# Nanobody replacements at the surface of a Methanobrevibacter PsbP domain

The surface this nanobody covers spans strands, helices and loops, and mixes hydrophobic side chains with charged and polar ones. It belongs to a PsbP C-terminal domain-containing protein from Methanobrevibacter.

Target sequence: MKTFNTGKITFEYPIEWDVEKADILSNPDCIATLSKGQDNLINAVMFPTATNLDDYKIFMEDAITDDGGVIIASDFIQIAGKDAIKLHANMDTPEINFDIHTYVFIEKGDIYIFELRTLDISGESEREFKNIVSTFEILK

Starting nanobody (VHH): QLQLVESGGGLVQAGGSMRLSCAASGTIEFYDVGWHRQAPGKQRELVAKILSTRTSYDDSVKGRFTISRDNTKNTVYLQMNSLKVEDTAVYYCAASPPFVGGKEYWGQGTQVTVSS

Structure prediction before any mutation:
Amino acid sequence: MKTFNTGKITFEYPIEWDVEKADILSNPDCIATLSKGQDNLINAVMFPTATNLDDYKIFMEDAITDDGGVIIASDFIQIAGKDAIKLHANMDTPEINFDIHTYVFIEKGDIYIFELRTLDISGESEREFKNIVSTFEILK
Amino acid sequence: QLQLVESGGGLVQAGGSMRLSCAASGTIEFYDVGWHRQAPGKQRELVAKILSTRTSYDDSVKGRFTISRDNTKNTVYLQMNSLKVEDTAVYYCAASPPFVGGKEYWGQGTQVTVSS
């Protein structure tokens, strides 16, 4: 296990995952990007918000279904000792079919979004992603 | 469905200023909003982007253009100062959620023409 630490957040991840360089122009709020092979990408973003988990969950569901996504599961859960949204969706585009797994936290006026995009249908990448997110801590 | 309508374009002399508006039909607060431009015969390019309080700019407009938003009016602005003939383009606003699988919405565009 390796530790990712920005001074504001930490989480642990398996050695099979690589940290990718961020594109600041396209993703100014990205705090982490990790990949495992070509089939799995994790993004983590953080930004201040005045919203709450209830309203954000509705927004996410509407935005995904408006884009033609199919929501498989959308729940409020506890993970990493925090309240979170857990969302699982499938995107089927002419170019590619993939699954999205998302955890959203809102703590002290900041929103944190962890998102796995994956082609892995075995469930292994999802289990690893859940384990990574379960180690999430907010510093300060 | 989110609808975006740009306004504020027109003809302006080089060295002048202009403010574009992107009015949204619903809450813009949750979106990553960008201004793009397309000059004749060129590819569309991102000019400025805002998410929450964080902004970013293409090098060609840095120091001259300012993106801002007013969540109470569901509107994003592009203030363009020290305009150059090279800034002549159709300007589009686009809004997308800060996560994969959310729909990206585009406005119809507004023409900005900078004369020498």
């Amino acid at each position: 296990m390796k530790t990712f630490n920005t001074g504001k957040i930490t989480f642990e991840y398996p050695i099979e995952w690589d940290v990718e360089k961020a594109d600041i122009l396209s993703n100014p709020d990205c705090i982490a990007t990790l990949s495992k092979g070509q089939d799995n990408l994790i993004n983590a973003v953080m930004f201040p918000t005045a919203t709450n988990l209830d309203d954000y969950k509705i927004f996410m569901e509407d935005a995904i279904t408006d884009d033609g996504g199919v929501i498989i599961a959308s729940d409020f859960i506890q993970i990493a000792g925090k309240d979170a949204i857990k969302l699982h969706a499938n995107m089927d585009t002419p170019e590619i079919n993939f699954d999205i797994h998302t955890y959203v936290f809102i703590e002290k006026g900041d929103i944190y979004i962890f998102e796995l995009r994956t082609l892995d249908i075995s469930g292994e990448s999802e289990r690893e992603f859940k384990n990574i997110v379960s180690t999430f801590e907010i510093l300060k | 469905q989110l609808q975006l309508v740009e306004s504020g374009g027109g003809l302006v002399q080089a060295g002048g200023s202009m403010r574009l508006s992107c009015a949204a039909s619903g809450t813009i607060e949750f979106y990553d909003v960008g201004w793009h431009r397309q000059a004749p015969g060129k590819q569309r390019e991102l000019v400025a982007k805002i998410l929450s309080t964080r902004t970013s700019y293409d090098d060609s407009v840095k120091g001259r253009f300012t993106i801002s938003r007013d969540n109470t009016k569901n509107t994003v602005y592009l203030q363009m100062n020290s305009l150059k003939v090279e800034d002549t383009a159709v300007y589009y606003c686009a809004a997308s959620p800060p996560f994969v699988g959310g729909k990206e919405y585009w406005g119809q565009g507004t023409q900005v023409t900078v004369s020498s």

Every structure here, like every gain, loss or lack of effect, is a computational estimate and not a measurement. Each mutant is made from, and compared with, the parent sequence, meaning the best design so far. Numbering is sequential along each chain, with no antibody scheme applied.

## F99→K, G101→L and K103→N

Q: What happens when CDR3 takes lysine, leucine and asparagine at these positions?

A: The modelled interface deteriorates sharply. In the parent sequence, binder F99 nestles against target Y56, F59, M60, A63 and I64, while binder K103 lies along target D66 and D67. Lysine probably suits the hydrophobic site poorly, but the mutant has no reliable pose to confirm this.

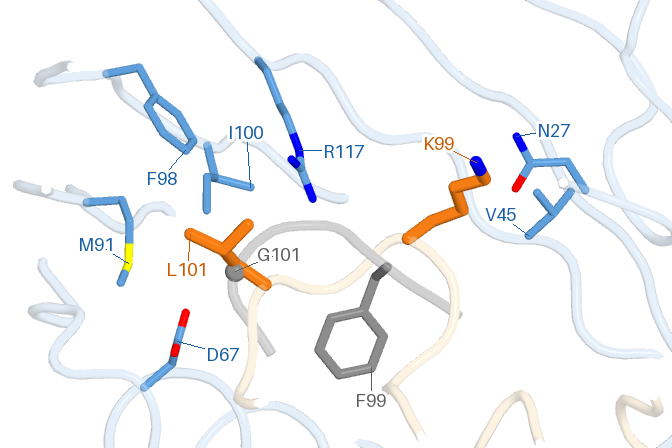
Binder F99→K and G101→L, with old side chains gray, new ones orange, and target residues including M91, F98 and I100 blue. In every panel, a dashed line is a polar contact in that particular model; the text follows the consensus of the predictions, so the two can differ.

## S52→N, F99→I and V100→I

Q: How does asparagine in CDR2 fare alongside two isoleucines in CDR3?

A: It is disfavored by the calculation. Binder S52 originally hydrogen-bonds to the backbone of target P48, and binder V100 rests against target F98, E115 and R117. The mutant cannot be placed with confidence. Since each replacement preserves polar or hydrophobic character, shape may matter too.

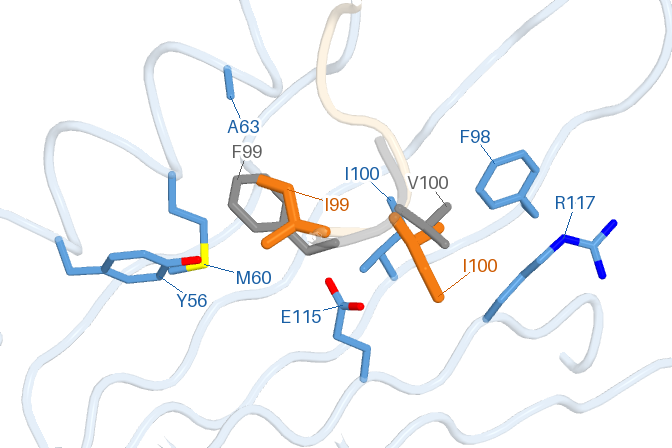
Binder F99→I and V100→I with target Y56, M60, F98 and E115.

## P98→W and G101→W

Q: What do two tryptophans do in CDR3?

A: They are computed to be strongly unfavorable. Binder P98 normally meets target F47, and binder G101 grazes target residues including I64 and M91. No dependable pose emerges. Exchanging rigid proline and tiny glycine for large rings plausibly reshapes and crowds the loop.

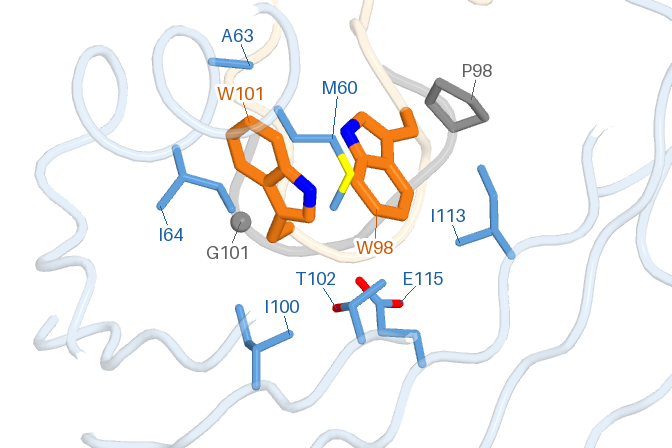
Binder P98→W and G101→W, overlaid on the parent's pose, with target M60, I64 and I100.

## E29→R, L51→F and P98→E

Q: What follows from arginine in CDR1, phenylalanine in CDR2 and glutamate in CDR3?

A: The modelled interface deteriorates, and the nanobody sits differently. Binder position 51 leaves target D29 and F47 for D67, M91 and F98, while binder R29 reaches target I96 and L119. Binder E98 makes a backbone hydrogen bond to target R117 but approaches target D67, where like charges may repel.

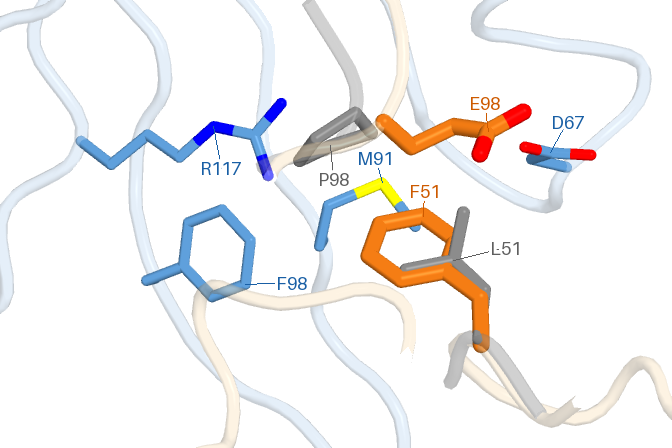
Binder L51→F and P98→E, with the parent overlaid on the mutant's pose, beside target D67, M91, F98 and R117.

## L51→V and G101→D

Q: How does a shorter CDR2 side chain combine with an acid in CDR3?

A: The pair is heavily disfavored by the calculation, leaving the pose uncertain. Valine may fall short of target D29 and F47, which binder L51 reaches. Aspartate could also bring unwelcome negative charge near target D67.

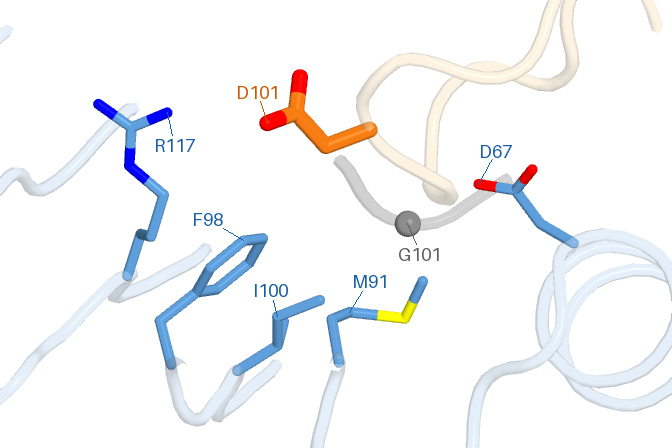
Binder G101→D, overlaid on the parent's pose, with target D67, M91 and R117.

## Y31→D, L51→R and Y57→W

Q: What if CDR1 takes an aspartate, and CDR2 an arginine and a tryptophan?

A: The modelled interface deteriorates greatly. Binder Y31 and L51 ordinarily lean on target F59 and F47, respectively, whereas binder Y57 makes no lasting contact. Charged groups may cover those rings less well, although the mutant's contacts are unresolved.

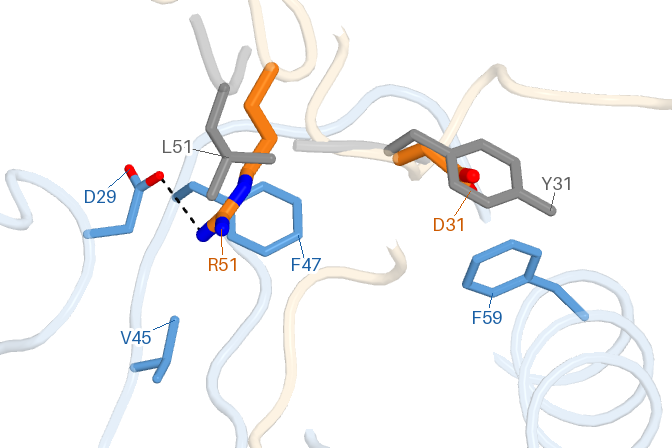
Binder Y31→D and L51→R with target D29, F47 and F59.

## S52→F and G102→W

Q: What comes of putting aromatic rings at small positions in CDR2 and CDR3?

A: The result is computed to be very unfavorable, with no trustworthy pose. Phenylalanine lacks the hydroxyl that binder S52 offers the backbone of target P48. Tryptophan may crowd target A63, I64 and D67, which binder G102 only brushes.

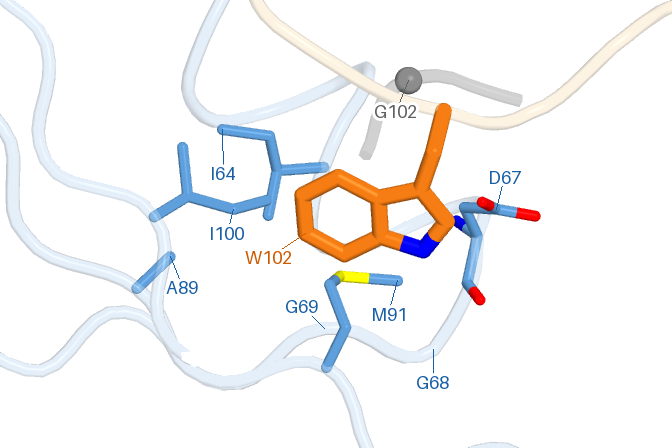
Binder G102→W, overlaid on the parent's pose, with target I64, D67 and M91.

## Y31→S, S56→A and G101→M

Q: How does trimming side chains in CDR1 and CDR2 work with methionine in CDR3?

A: The calculation strongly disfavors it. Binder Y31 gives up the ring that meets target F59, while binder S56 has only a glancing contact with target P28 to lose. Methionine may need more room than glycine leaves, but without a settled pose the cause stays open.

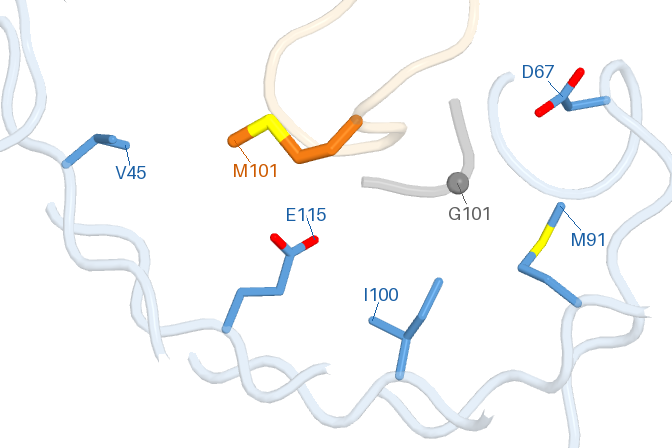
Binder G101→M, overlaid on the parent's pose, with target M91, I100 and E115.

## T53→M and K103→Y

Q: What is the effect of methionine in CDR2 with tyrosine in CDR3?

A: The modelled interface deteriorates markedly, and no clear placement emerges. Binder T53 scarcely reaches target P48, but binder K103 lies against target D66 and D67. Losing a positive charge beside those acids may contribute.

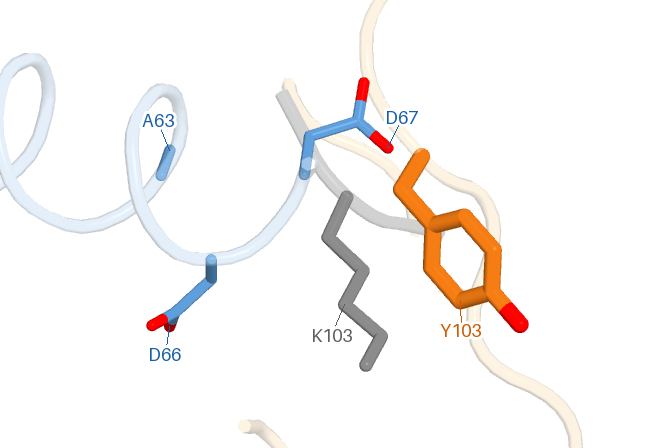
Binder K103→Y with target A63, D66 and D67.

## D32→R and S56→Y

Q: What does a charge reversal in CDR1 do alongside tyrosine in CDR2?

A: The modelled interface improves, and this mutant becomes the parent sequence. Where binder D32 has no stable contact, R32 touches target N27 and forms a salt bridge with target D29. Binder Y56 covers target L25, S26 and P28, and binder K49 gains a hydrogen bond to target N27. Either replacement may help by engaging this loop.

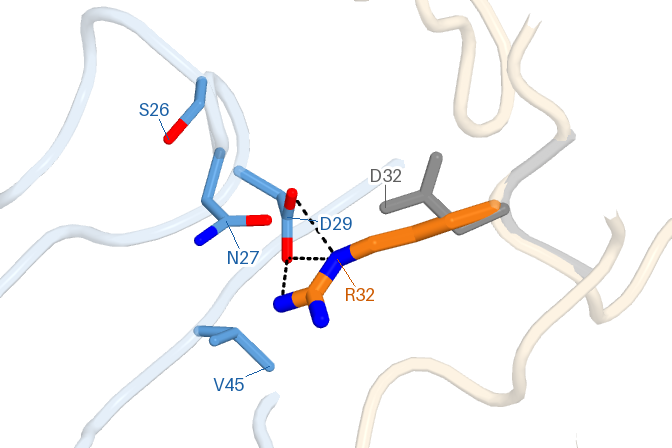
Binder D32→R with target S26, N27 and D29.

## L51→R and G101→H

Q: How does this parent sequence respond to arginine in CDR2 and histidine in CDR3?

A: The combination is computed to be highly unfavorable and yields no reliable pose. As in earlier mutants, charge replaces the binder leucine beside target F47, and bulk replaces the binder glycine near target I64 and M91. Either could disturb the fit.

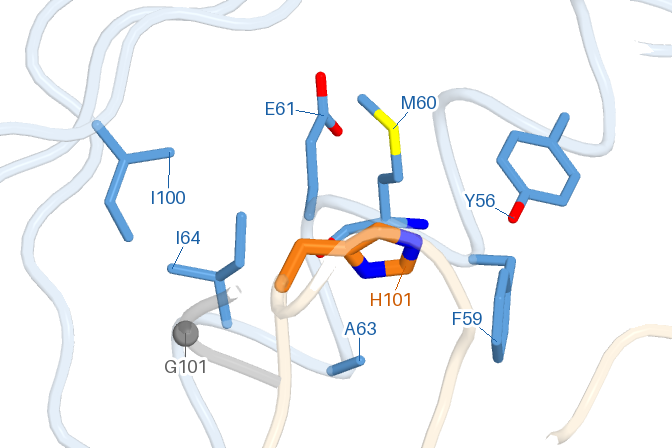
Binder G101→H, overlaid on the parent's pose, with target M60, A63 and I64.

## R32→N, Y56→S and Y105→K

Q: What if CDR1 takes asparagine, CDR2 returns to serine and CDR3 takes lysine?

A: The mutant is favored by the calculation, and all three replacements carry forward. Binder K105 forms a salt bridge with target D67, in place of tyrosine's hydrogen bond to target D66. Binder positions 32 and 56 let go of the target loop, so their contacts appear dispensable here.

The pose also shifts: binder E29 hydrogen-bonds to target T49, binder F30 takes over from L51 on target F47, and binder P98 takes over from P97 on target F59. The new charge pair and this repacking may together outweigh the losses.

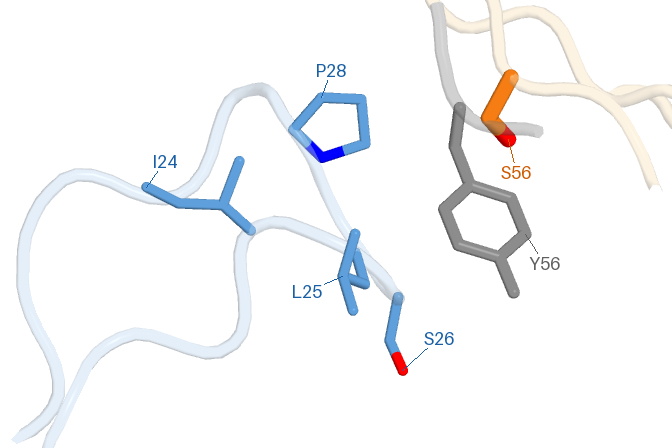
Binder Y56→S with target L25, S26 and P28.

## S52→Y, G101→A and K105→V

Q: How does tyrosine in CDR2 fare with two small hydrophobic residues in CDR3?

A: The modelled interface deteriorates severely. Valine cannot keep the salt bridge to target D67, tyrosine may crowd target F47, and even alanine could restrict a glycine-containing loop. The pose is too uncertain to separate these possibilities.

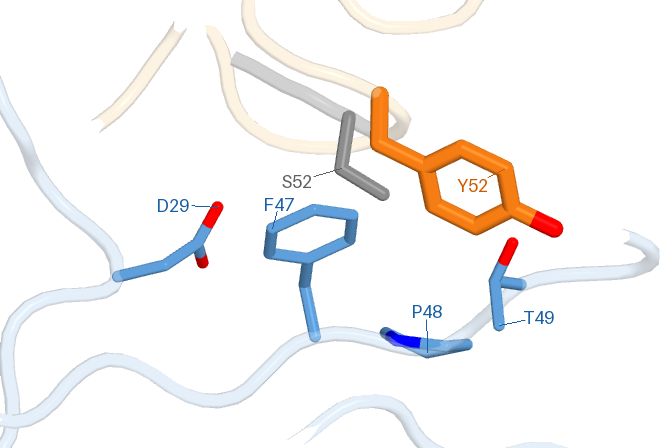
Binder S52→Y with target D29, F47 and P48.

## T27→N, K49→R and G101→L

Q: What results from asparagine in CDR1, arginine in CDR2 and leucine in CDR3?

A: This mutant is strongly disfavored by the calculation. In a shifted pose, binder L101 settles against target I64 and M91, while binder N27 makes no lasting contact. Binder R49 touches target P28, replacing lysine's hydrogen bond to the target S26 backbone. Binder E29 and R54 also lose hydrogen bonds, suggesting that the added packing fails to repay the disruption.

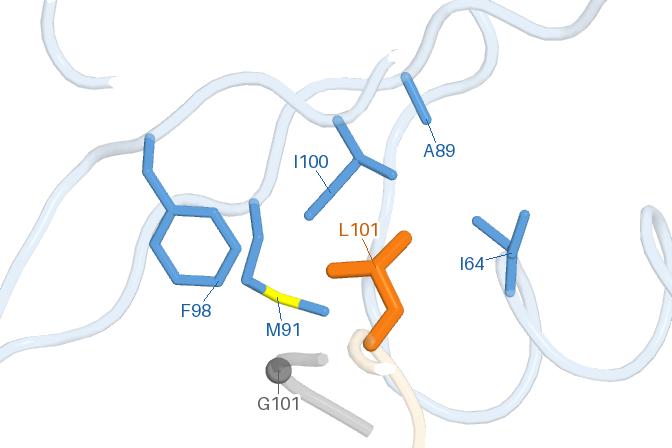
Binder G101→L with target I64, M91 and F98.

## K49→Q, R54→F and G102→N

Q: What happens when CDR2 exchanges two positive residues for neutral ones and CDR3 takes asparagine?

A: The change is computed to be very unfavorable. Binder F54 contacts target D29, F47 and P48 but lacks arginine's salt bridge to D29. Binder Q49 drops the hydrogen bond to target S26, and binder N102 merely skims target D67. The pose shifts, taking binder F99 off target I64 and D67, so the cost is probably spread across the interface.

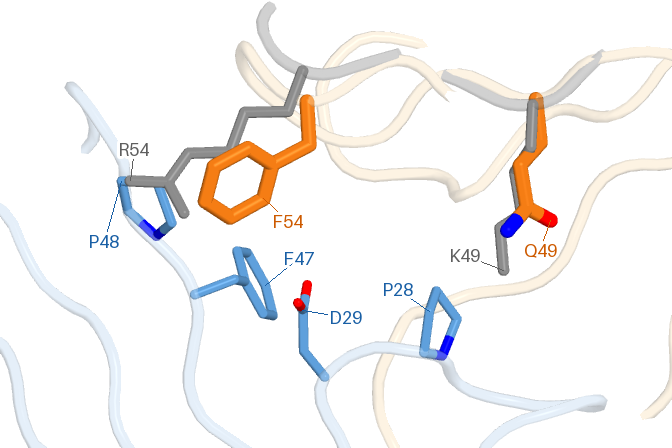
Binder K49→Q and R54→F, with the parent overlaid on the mutant's pose, beside target P28, D29, F47 and P48.

## F30→W and S52→T

Q: What do larger but chemically similar residues do in CDR1 and CDR2?

A: The modelled interface deteriorates sharply. Binder W30 still meets target F47, T51, Y56 and F59, and binder T52 still meets target F47. The hydrogen bond from binder E29 to target T49 disappears, but the contacts do not fully explain so large a decline.

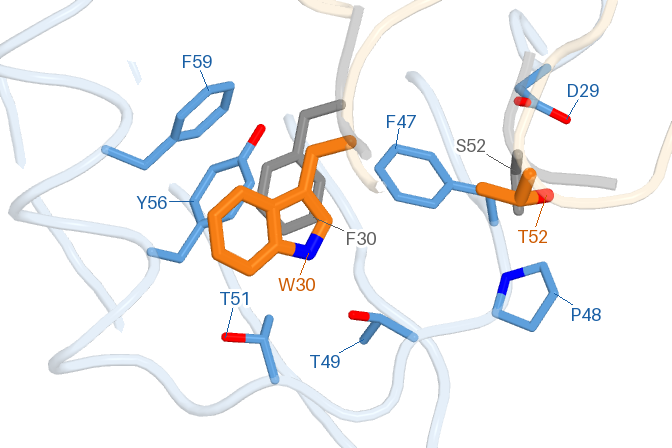
Binder F30→W and S52→T with target F47, T49, Y56 and F59.

## S52→R, F99→M and K103→N

Q: How does arginine in CDR2 combine with methionine and asparagine in CDR3?

A: The calculation heavily disfavors the set and gives no dependable pose. In the parent sequence, binder F99 touches target M60, A63, I64, D67 and M91, and binder K103 engages target D67. Flexible methionine may substitute poorly for the ring, asparagine removes a charge, and arginine may be too large beside target F47.

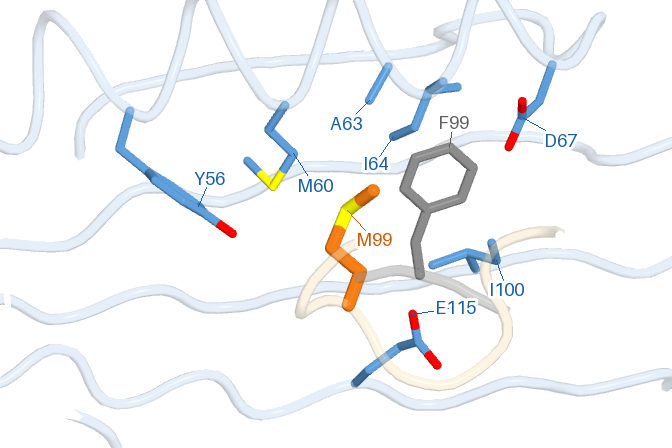
Binder F99→M with target M60, A63, I64 and D67.

## I28→L, L51→Y and R54→N

Q: What follows from leucine in CDR1 with tyrosine and asparagine in CDR2?

A: The modelled interface improves, and all three replacements are kept. Where binder L51 touches target N27, Y51 spreads across target S26, N27 and P28 and hydrogen-bonds to the S26 backbone, which binder K49 releases. Binder N54 stays against target P28 and trades arginine's salt bridge with target D29 for a hydrogen bond, while binder S52 adds a backbone hydrogen bond to that same acid. Binder L28 makes no persistent contact. A closer fit to the target loop is a likely explanation, though no replacement is tested alone.

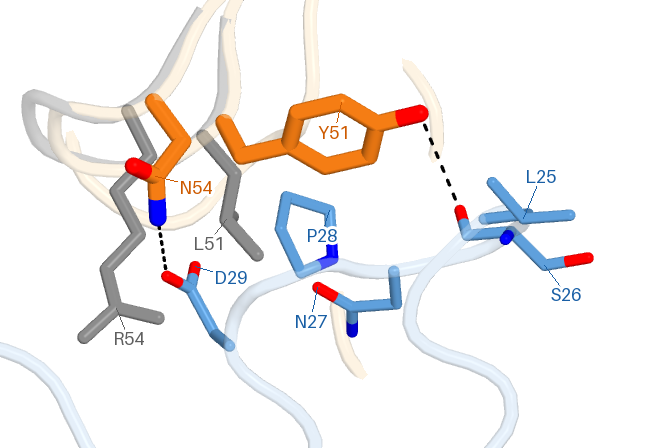
Binder L51→Y and R54→N with target S26, N27, P28 and D29.

## The resulting nanobody

This last mutant is the best of the series and is computed to be far more favorable than the start. It carries I28→L, D32→N, L51→Y, R54→N and Y105→K, with binder position 56 back at serine.

Final sequence: QLQLVESGGGLVQAGGSMRLSCAASGTLEFYNVGWHRQAPGKQRELVAKIYSTNTSYDDSVKGRFTISRDNTKNTVYLQMNSLKVEDTAVYYCAASPPFVGGKEKWGQGTQVTVSS

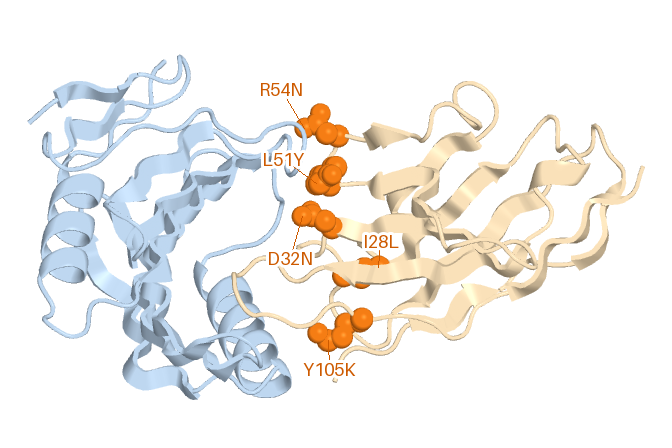
The whole final complex, with the target pale blue, the binder pale orange and side chains that differ from the start as orange spheres.

## What this target wants from a binder

The predictions favor an aromatic, hydrophobic center. Binder F30 covers target F47, T51, Y56 and F59, with binder Y31 and P98 also on F59. Binder F99 sits against target A63, I64, D67 and M91, and binder V100 against target F98, E115 and R117.

Around that center, the predictions favor polar partners: binder K103 and K105 beside acidic target D67, binder E29 hydrogen-bonded to target T49, and binder Y51 and N54 supplying a ring and hydrogen bonds to the target loop from S26 to D29.

Because replacements come in groups, advice on single positions remains an inference. Still, every mutant that replaces binder S52, P98, F99, G101, G102 or K103 is disfavored. The predictions therefore favor keeping the serine and both glycines, and avoiding arginine at binder position 51, loss of the rings at 31 and 99, or loss of the positive charges facing target D67.